# Substitutions in a nanobody against the ribosomal silencing factor RsfS

The surface covered by the binder ran across strands, short helical stretches and loops of RsfS from Myxococcia, mixing aromatic and aliphatic side chains with several charged ones. The binder was a 114-residue nanobody (VHH) with three variable loops, CDR1 to CDR3. All structures and binding effects here were computed and would still have to be confirmed by experiment.

Target sequence: MALAAAAAGLDKKAMGVEIIDVAGKVDYADYLVLMTGHADRHVAAIADAVDEALGKQGYHAISIEGLPRGQWVLIDFVDIVVHVFLAETRALYDLDGLWMDAKRVRVPGT

Starting nanobody: DVQLQESGGGLVQAGGSLRLSCAASGSLRRFLIVGWWRQAPGKEREFVARISFLGGTKLADSVKGRFTISIDSAENTLALQMNRLKPEDTAVYYCFALRAGEYWGQGTQVTVSS

Predicted complex (target, then binder):
Amino acid sequence: MALAAAAAGLDKKAMGVEIIDVAGKVDYADYLVLMTGHADRHVAAIADAVDEALGKQGYHAISIEGLPRGQWVLIDFVDIVVHVFLAETRALYDLDGLWMDAKRVRVPGT
Amino acid sequence: DVQLQESGGGLVQAGGSLRLSCAASGSLRRFLIVGWWRQAPGKEREFVARISFLGGTKLADSVKGRFTISIDSAENTLALQMNRLKPEDTAVYYCFALRAGEYWGQGTQVTVSS
């Protein structure tokens, strides 16, 4: 599931694609999938591609937040949570500092 | 859809202590950041303290050693313990949460008299 979400984002030219293993550290997901777009329309396109790709595999989001604005989209698939950030938003809150030391899953093509 | 409600503010003499609480309508653990900002009259809102979703804490230099931030997961409340209060700590204190956007409480007044 997480690798499929990352692949869908990379296919839409998402930047900063990472998978963070949070199993046992938070109680709401096993993995976070992090991606960045350069514009609000790009963020929205990435988010739509992820939702569509996982939906075709039978994984349906229980919630989607942040559309249509495209500043920060969160897609909750239960076992994973997908974050698609506008680059400026990711920088504004220093988000990379929050998971700098977190365990990563290797993402092919990154 | 997330509501944040602060409590615990009030008037206290310099050197005293206060404990602020923030109740949330949703699980605080689901936010990337939860924390406290404050705004004194005529000043911009400034950072006080925050906890990340992985448990890391950060405090502003002006409050390090005096303030402690914590989450009570059982009660789903964010707390700010404020010790050795100074008049310059006088401000409206806002509970803050970050997840696909910013969420702010209405604020609670803290007044520290000399």
């Amino acid at each position: 599931m997480a690798l499929a979400a990352a692949a869908a984002g990379l296919d839409k030219k998402a930047m900063g694609v990472e998978i963070i293993d949070v199993a046992g550290k938070v109680d709401y997901a096993d993995y976070l999938v992090l991606m960045t777009g350069h514009a609000d329309r790009h963020v929205a396109a990435i988010a739509d591609a992820v939702d569509e790709a996982l939906g075709k595999q039978g994984y349906h989001a229980i919630s989607i937040e942040g559309l249509p604005r495209g500043q920060w989209v969160l897609i909750d698939f239960v076992d994973i949570v997908v974050h698609v950030f506008l680059a400026e938003t990711r920088a504004l809150y220093d988000l990379d500092g929050l998971w700098m030391d977190a365990k990563r899953v290797r993402v092919p093509g990154t | 859809d997330v509501q944040l409600q602060e409590s615990g503010g009030g008037l206290v003499q310099a050197g005293g202590s206060l404990r602020l609480s923030c109740a949330a309508s949703g699980s605080l653990r689901r936010f990337l950041i939860v924390g406290w900002w404050r705004q004194a009259p005529g000043k911009e809102r400034e950072f006080v303290a925050r906890i990340s979703f992985l448990g890391g804490t950060k405090l502003a230099d002006s409050v390090k050693g005096r303030f402690t931030i914590s989450i009570d997961s059982a009660e789903n409340t964010l707390a700010l313990q404020m010790n050795r209060l100074k008049p310059e700590d006088t401000a409206v204190y806002y509970c803050f949460a970050l997840r696909a956007g910013e969420y702010w409480g209405q604020g609670t007044q803290v007044t520290v008299s000399s």

Residues were numbered sequentially along each chain, without an antibody numbering scheme. Every substitution was in the binder, and each round was compared with the working design, the best sequence up to that point. Both chains had an L32 and an L98, which were different residues despite the shared labels.

## CDR1 and CDR2 across the target's loops and strands

Round 1 made R30I in CDR1, where the arginine lay against target Y28 and formed a salt bridge with target D76. The substitution was predicted to weaken binding. The nanobody could no longer be placed reliably, perhaps because isoleucine had neither the reach nor the charge to pair with the aspartate.

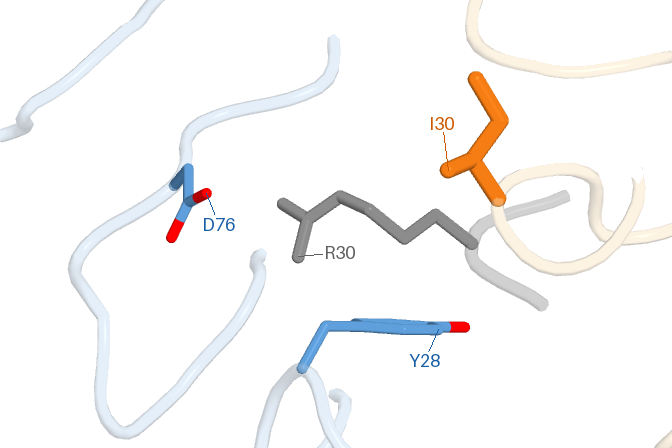
R30I near target Y28 and D76, with the old side chain in gray, the new one in orange and target residues in blue. Here and below, any dashes link polar atoms that lie close in one sampled model; only those that persist from model to model count as bonds in the text.

Round 2 combined L32Y/F53A. Binder L32 had rested on target W72 and H83, and binder F53 on target L32 and W99. Predicted binding was much weaker, and no dependable complex emerged. Tyrosine may have crowded one hydrophobic contact while alanine emptied the other, but the effects could not be separated.

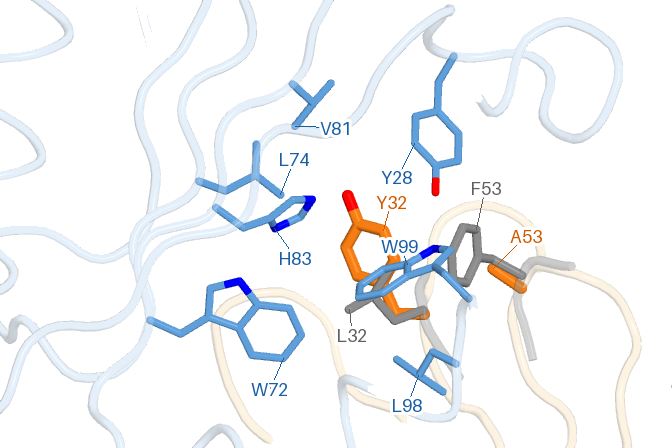
L32Y/F53A with target W72, H83, L98 and W99.

In round 3, L54Y replaced a CDR2 leucine that only brushed target V22, K25, L98, W99 and A102. This variant was predicted to bind more weakly. Its position on the target was uncertain, and such light original contacts offered no clear explanation.

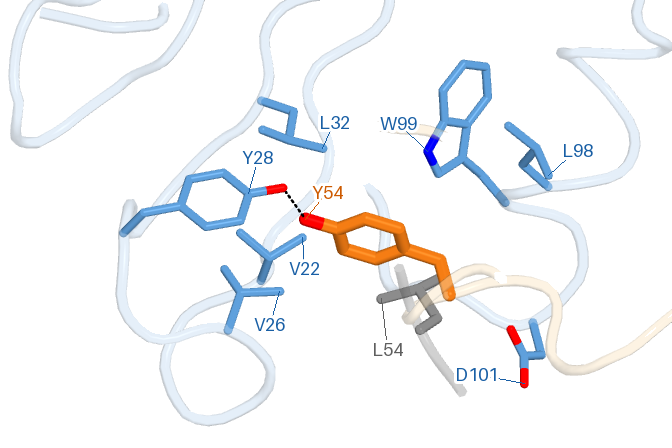
L54Y with target V22, L98 and W99.

## CDR1 and CDR3 around target W72 and Y93

Round 4 shortened two side chains with L32V/E102D. Binder L32 had contacted target W72 and H83, while binder E102 lay against target Y93 and hydrogen-bonded to it. The pair was predicted to weaken binding sharply, leaving no well-defined arrangement of the chains. Each replacement kept the original chemistry but was a carbon shorter, so reach may have mattered at either site.

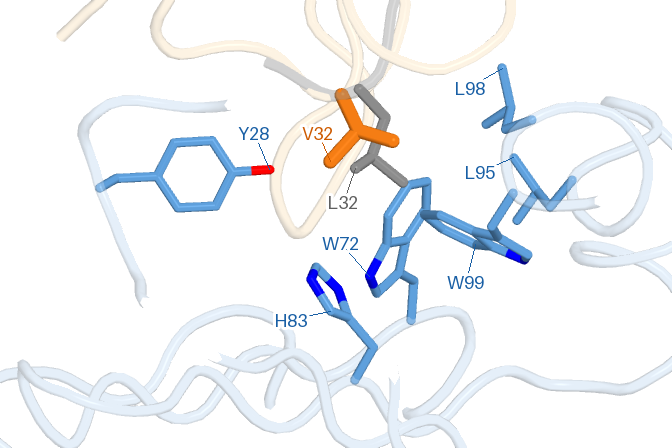
L32V with target W72 and H83.

Round 5 introduced L32G/L98P at the binder leucines touching target W72, the first also meeting target H83 and the second target Y93. Predicted binding was far weaker. No convincing placement remained. Glycine removed a side chain and proline restricted the backbone, so lost packing and altered loop shape were both plausible causes.

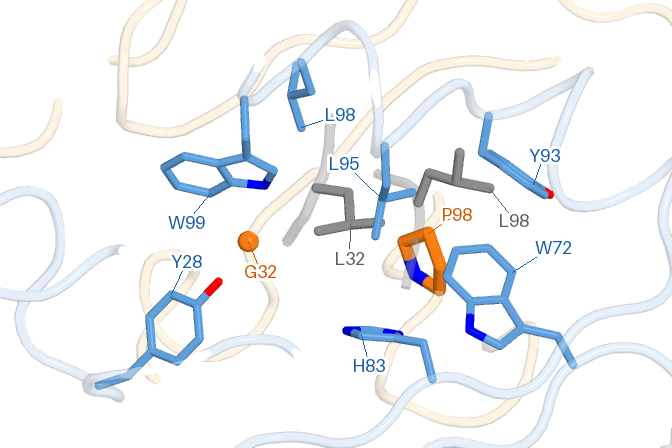
L32G/L98P with target W72, H83 and Y93.

R30W/I33V followed in round 6. Binder R30 had engaged target Y28 and D76, and binder I33 had leaned on target L98. The variant was predicted to bind more weakly. Valine kept the contact with target L98, and binder L32 and R50 picked up target F85 and L98 respectively, but the tryptophan found no lasting partner. As in round 1, losing the salt bridge was a possible cause, though the valine could have contributed.

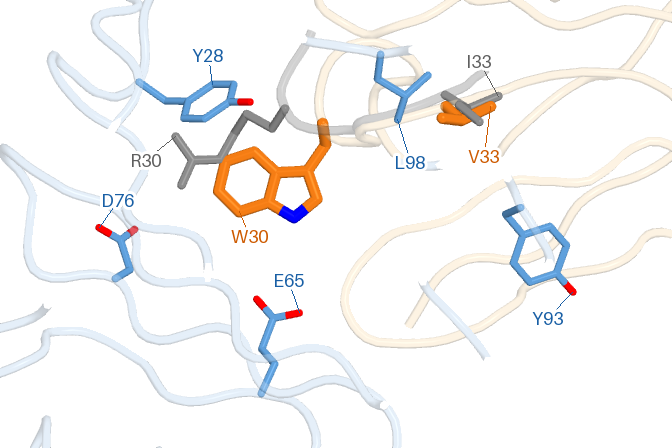
R30W/I33V with target Y28, D76 and L98.

Round 7 removed two CDR3 charges through R99Y/E102Q. Binder R99 had formed a salt bridge with target E65 and lain along target L74, and binder E102 had hydrogen-bonded to target Y93. Together they were predicted to weaken binding greatly, and the complex was poorly defined. Tyrosine could not replace the ion pair, and glutamine may have accepted the hydrogen bond less well.

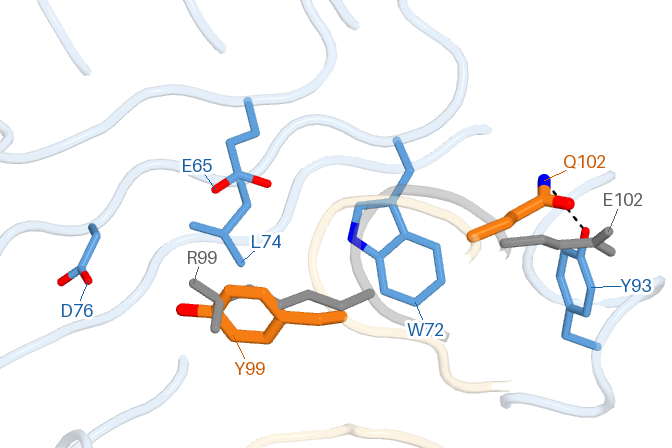
R99Y/E102Q with target E65, L74 and Y93.

## CDR2 and CDR3 along the target's helical patch

Round 8 tested S52G/G101R, at binder residues that merely grazed target L98 and W72 respectively. Predicted binding was stronger, and both substitutions entered the working design. Neither new residue made more than a glancing contact, but binder F53 now packed against target L98 and binder L54 against target W99. Glycine may have let CDR2 settle closer, although its share could not be distinguished from that of R101.

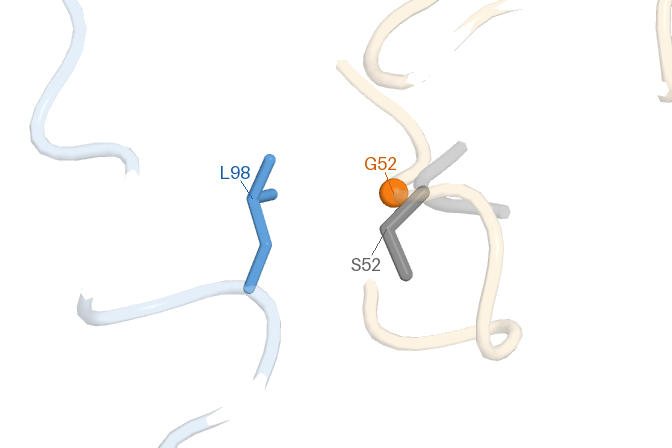
S52G beside target L98.

Round 9 applied F53R/R99K. Binder F53 had been nestled among target L32, L98 and W99, while binder R99 met target E65 and L74. The result was predicted to bind much more weakly, with no trustworthy position for the nanobody. A charge in place of the phenyl ring probably suited that hydrophobic patch poorly. Lysine kept the charge at position 99 but may have altered the salt bridge's geometry.

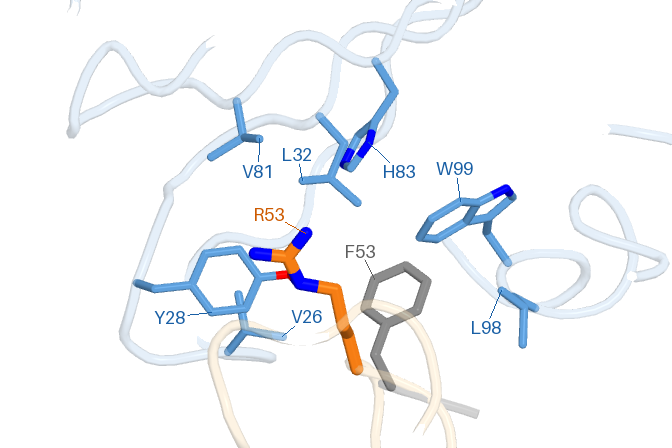
F53R with target L32, L98 and W99.

Round 10 made F96L, at a binder phenylalanine pressed against target Y93. The substitution was predicted to strengthen binding and was carried forward. Leucine touched the tyrosine only lightly, while binder R50 gained packing against target L98. The smaller side chain may have allowed a better fit nearby, since its own contact did not explain the gain.

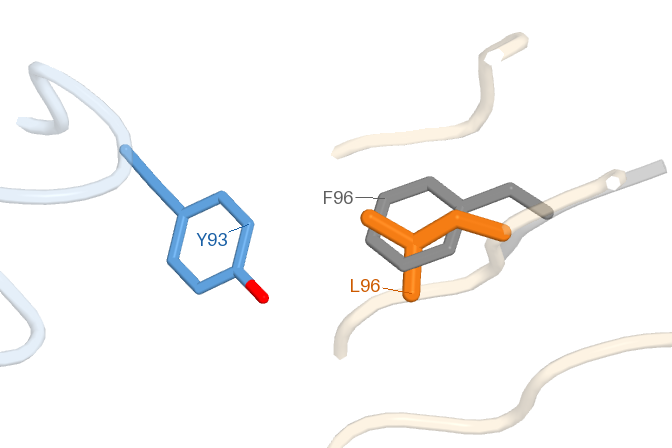
F96L beside target Y93.

In round 11, L98N changed the binder leucine that bridged target W72 and Y93. Predicted binding was weaker. Asparagine still met W72 but lost Y93, even as binder I33 gained contacts with target Y93 and L95. A polar amide was probably a poorer partner than leucine for the two aromatic rings.

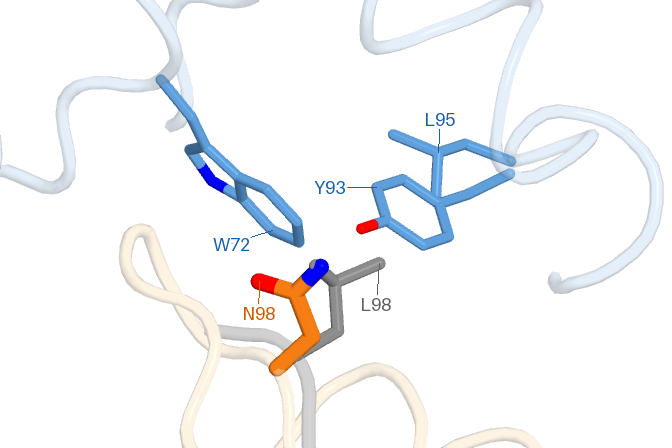
L98N with target W72, Y93 and L95.

Round 12 introduced G52W, where the binder glycine just skimmed target L98. This was predicted to weaken binding severely. The model could not settle on a bound arrangement. With both serine and glycine accommodated earlier, the likely reading was that the site lacked room for an indole ring.

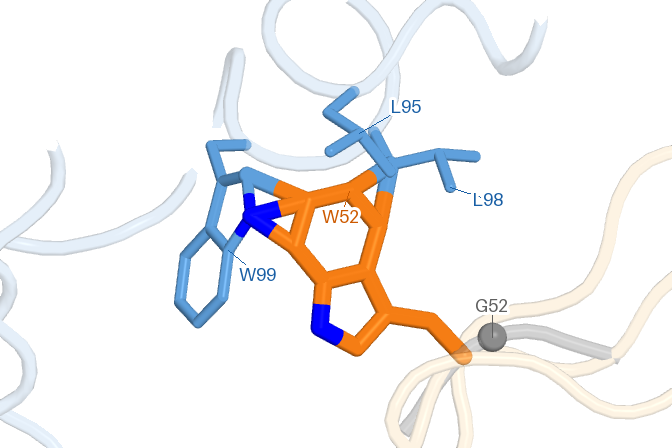
G52W with target L95, L98 and W99.

## Binder positions facing target L98, Y93 and E65

Round 13 paired R50F/L98R. Binder R50 had packed against target L98, and binder L98 against target W72 and Y93. The variant was predicted to bind more weakly. Phenylalanine retained its neighbor, and the new arginine met both rings and hydrogen-bonded to Y93. Binder I33 and A100 also gained target Y93 and E65 respectively. However, binder E102 lost both its packing and its hydrogen bond with Y93, suggesting that the arginine had displaced an existing interaction.

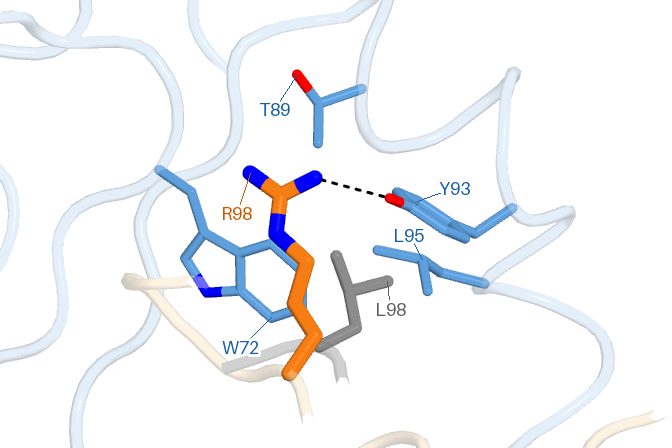
L98R with target W72, T89, Y93 and L95.

Round 14 changed the same CDR2 arginine alone, with R50I, at its contact with target L98. Predicted binding was weaker. Isoleucine scarcely reached the target leucine, so the length of arginine's side chain may have been useful here. Greater hydrophobicity alone did not appear to help.

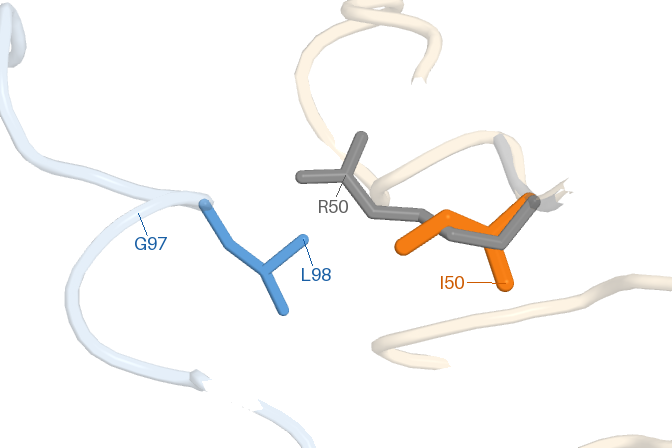
R50I with target G97 and L98.

Round 15 combined L96I/L98R. Binder L96 had lightly touched target Y93, and binder L98 had spanned target W72 and Y93. The combination was predicted to bind far more weakly. Isoleucine remained marginal, and arginine kept only W72. Binder L32 gained target L98 and W99 but left H83, and binder I33 gained target Y93. Binder R30 lost its packing on target Y28, as did binder F53 on target L98. These scattered changes suggested a shifted interface, which could not be assigned to either substitution alone.

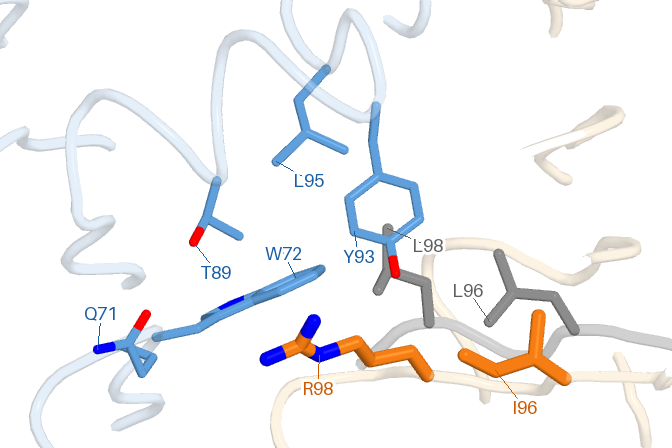
L96I/L98R with target W72, Y93 and L95.

In round 16, A100R lengthened a CDR3 residue then in faint contact with target E65, W72 and L74. It was predicted to weaken binding substantially. Arginine packed against all of these and target G66, yet formed no salt bridge with E65, and binder L32 lost target F85. The extra bulk, next to the already positive binder R99 and R101, may have disturbed the fit.

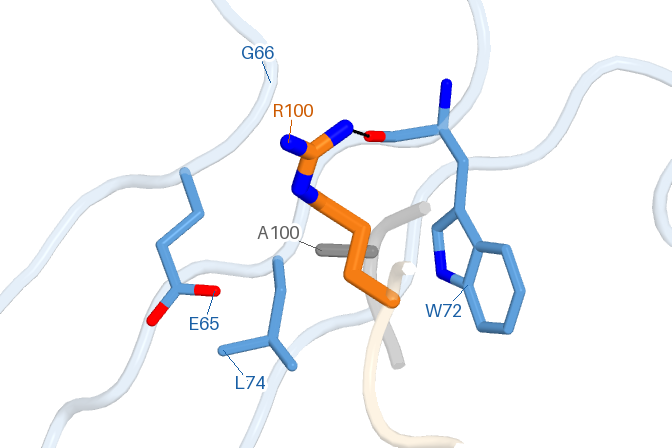
A100R with target E65, G66, W72 and L74.

## The CDR1 loop and the base of CDR3

Round 17 made R29G/I33L. Binder R29 had only grazed target D27 and Y28, while binder I33 rested on target L98. The pair was predicted to bind more tightly and joined the working design. Glycine stayed loosely beside Y28, and leucine preserved the contact with target L98. The contacts did not explain the gain, which might have come from loop flexibility or from leucine's different branching.

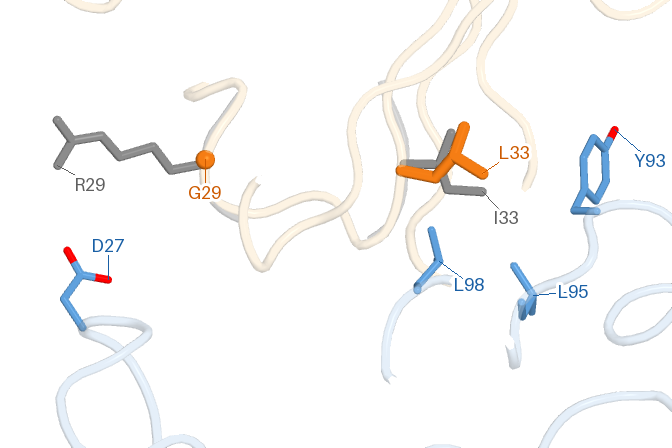
R29G/I33L with target D27, Y93, L95 and L98.

Round 18 tested L96M, where the binder leucine by now packed against target Y93. Predicted binding was weaker. Methionine held no consistent target contact. Binder A100 gained target W72, but framework residue W37 lost target Y93, and binder K58 lost a salt bridge with target D94. Leucine's compact, branched shape may have supported this region better than the flexible methionine.

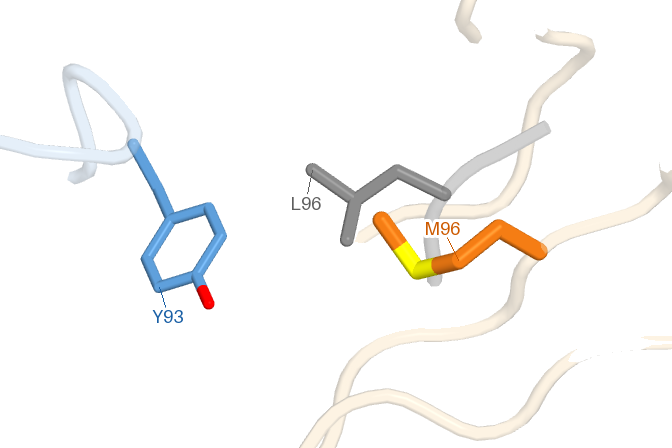
L96M beside target Y93.

## The whole interface

The best design overall came from round 17 and carried R29G/I33L/S52G/F96L/G101R. It was predicted to bind much more tightly than the starting nanobody, although confidence in its modelled interface was only moderate.

Final nanobody: DVQLQESGGGLVQAGGSLRLSCAASGSLGRFLLVGWWRQAPGKEREFVARIGFLGGTKLADSVKGRFTISIDSAENTLALQMNRLKPEDTAVYYCLALRAREYWGQGTQVTVSS

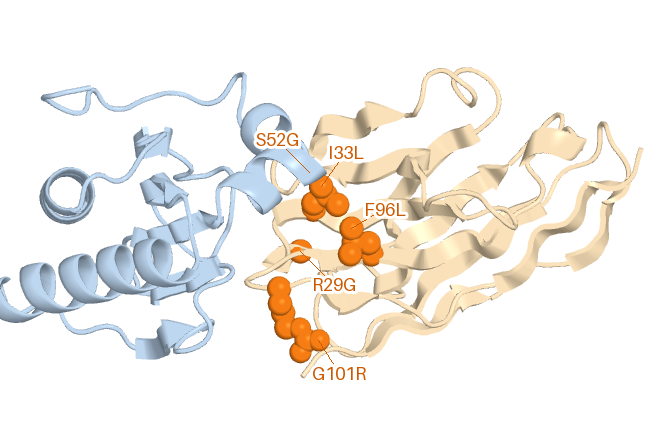
The final complex, with the target in pale blue, the binder in pale orange and side chains that differ from the start as orange spheres.

The predictions favored hydrophobic side chains of well-matched size across the target's nonpolar surface. Binder L32 covered target W72, H83 and F85, while binder F53 lay among target V26, L32, L98 and W99. Binder L33 and the long side chain of R50 also met target L98. Binder L98 spanned target W72 and Y93, with binder L96 and W37 adding to the packing around Y93. The evidence was clearest at binder positions 50, 96 and 98, where single substitutions were compared. Binder L32 and F53 were only ever changed alongside other residues.

Among polar contacts, the predictions favored keeping binder R99 opposite target E65 and binder E102 hydrogen-bonded to target Y93, again on evidence from paired changes. Binder K58 paired with target D94 but was never varied. Arginine was also preferred at binder position 30, although its initial salt bridge with target D76 was not among the final contacts.

In the binder, the predictions favored small residues at positions 52 and 100, and argued against tyrosine at 54, methionine at 96 and polar replacements at 98. Added contacts alone were a poor guide, since several variants gained them and were still predicted to bind more weakly. This surface appeared to favor a close hydrophobic fit that left the surrounding salt bridges and hydrogen bond in place.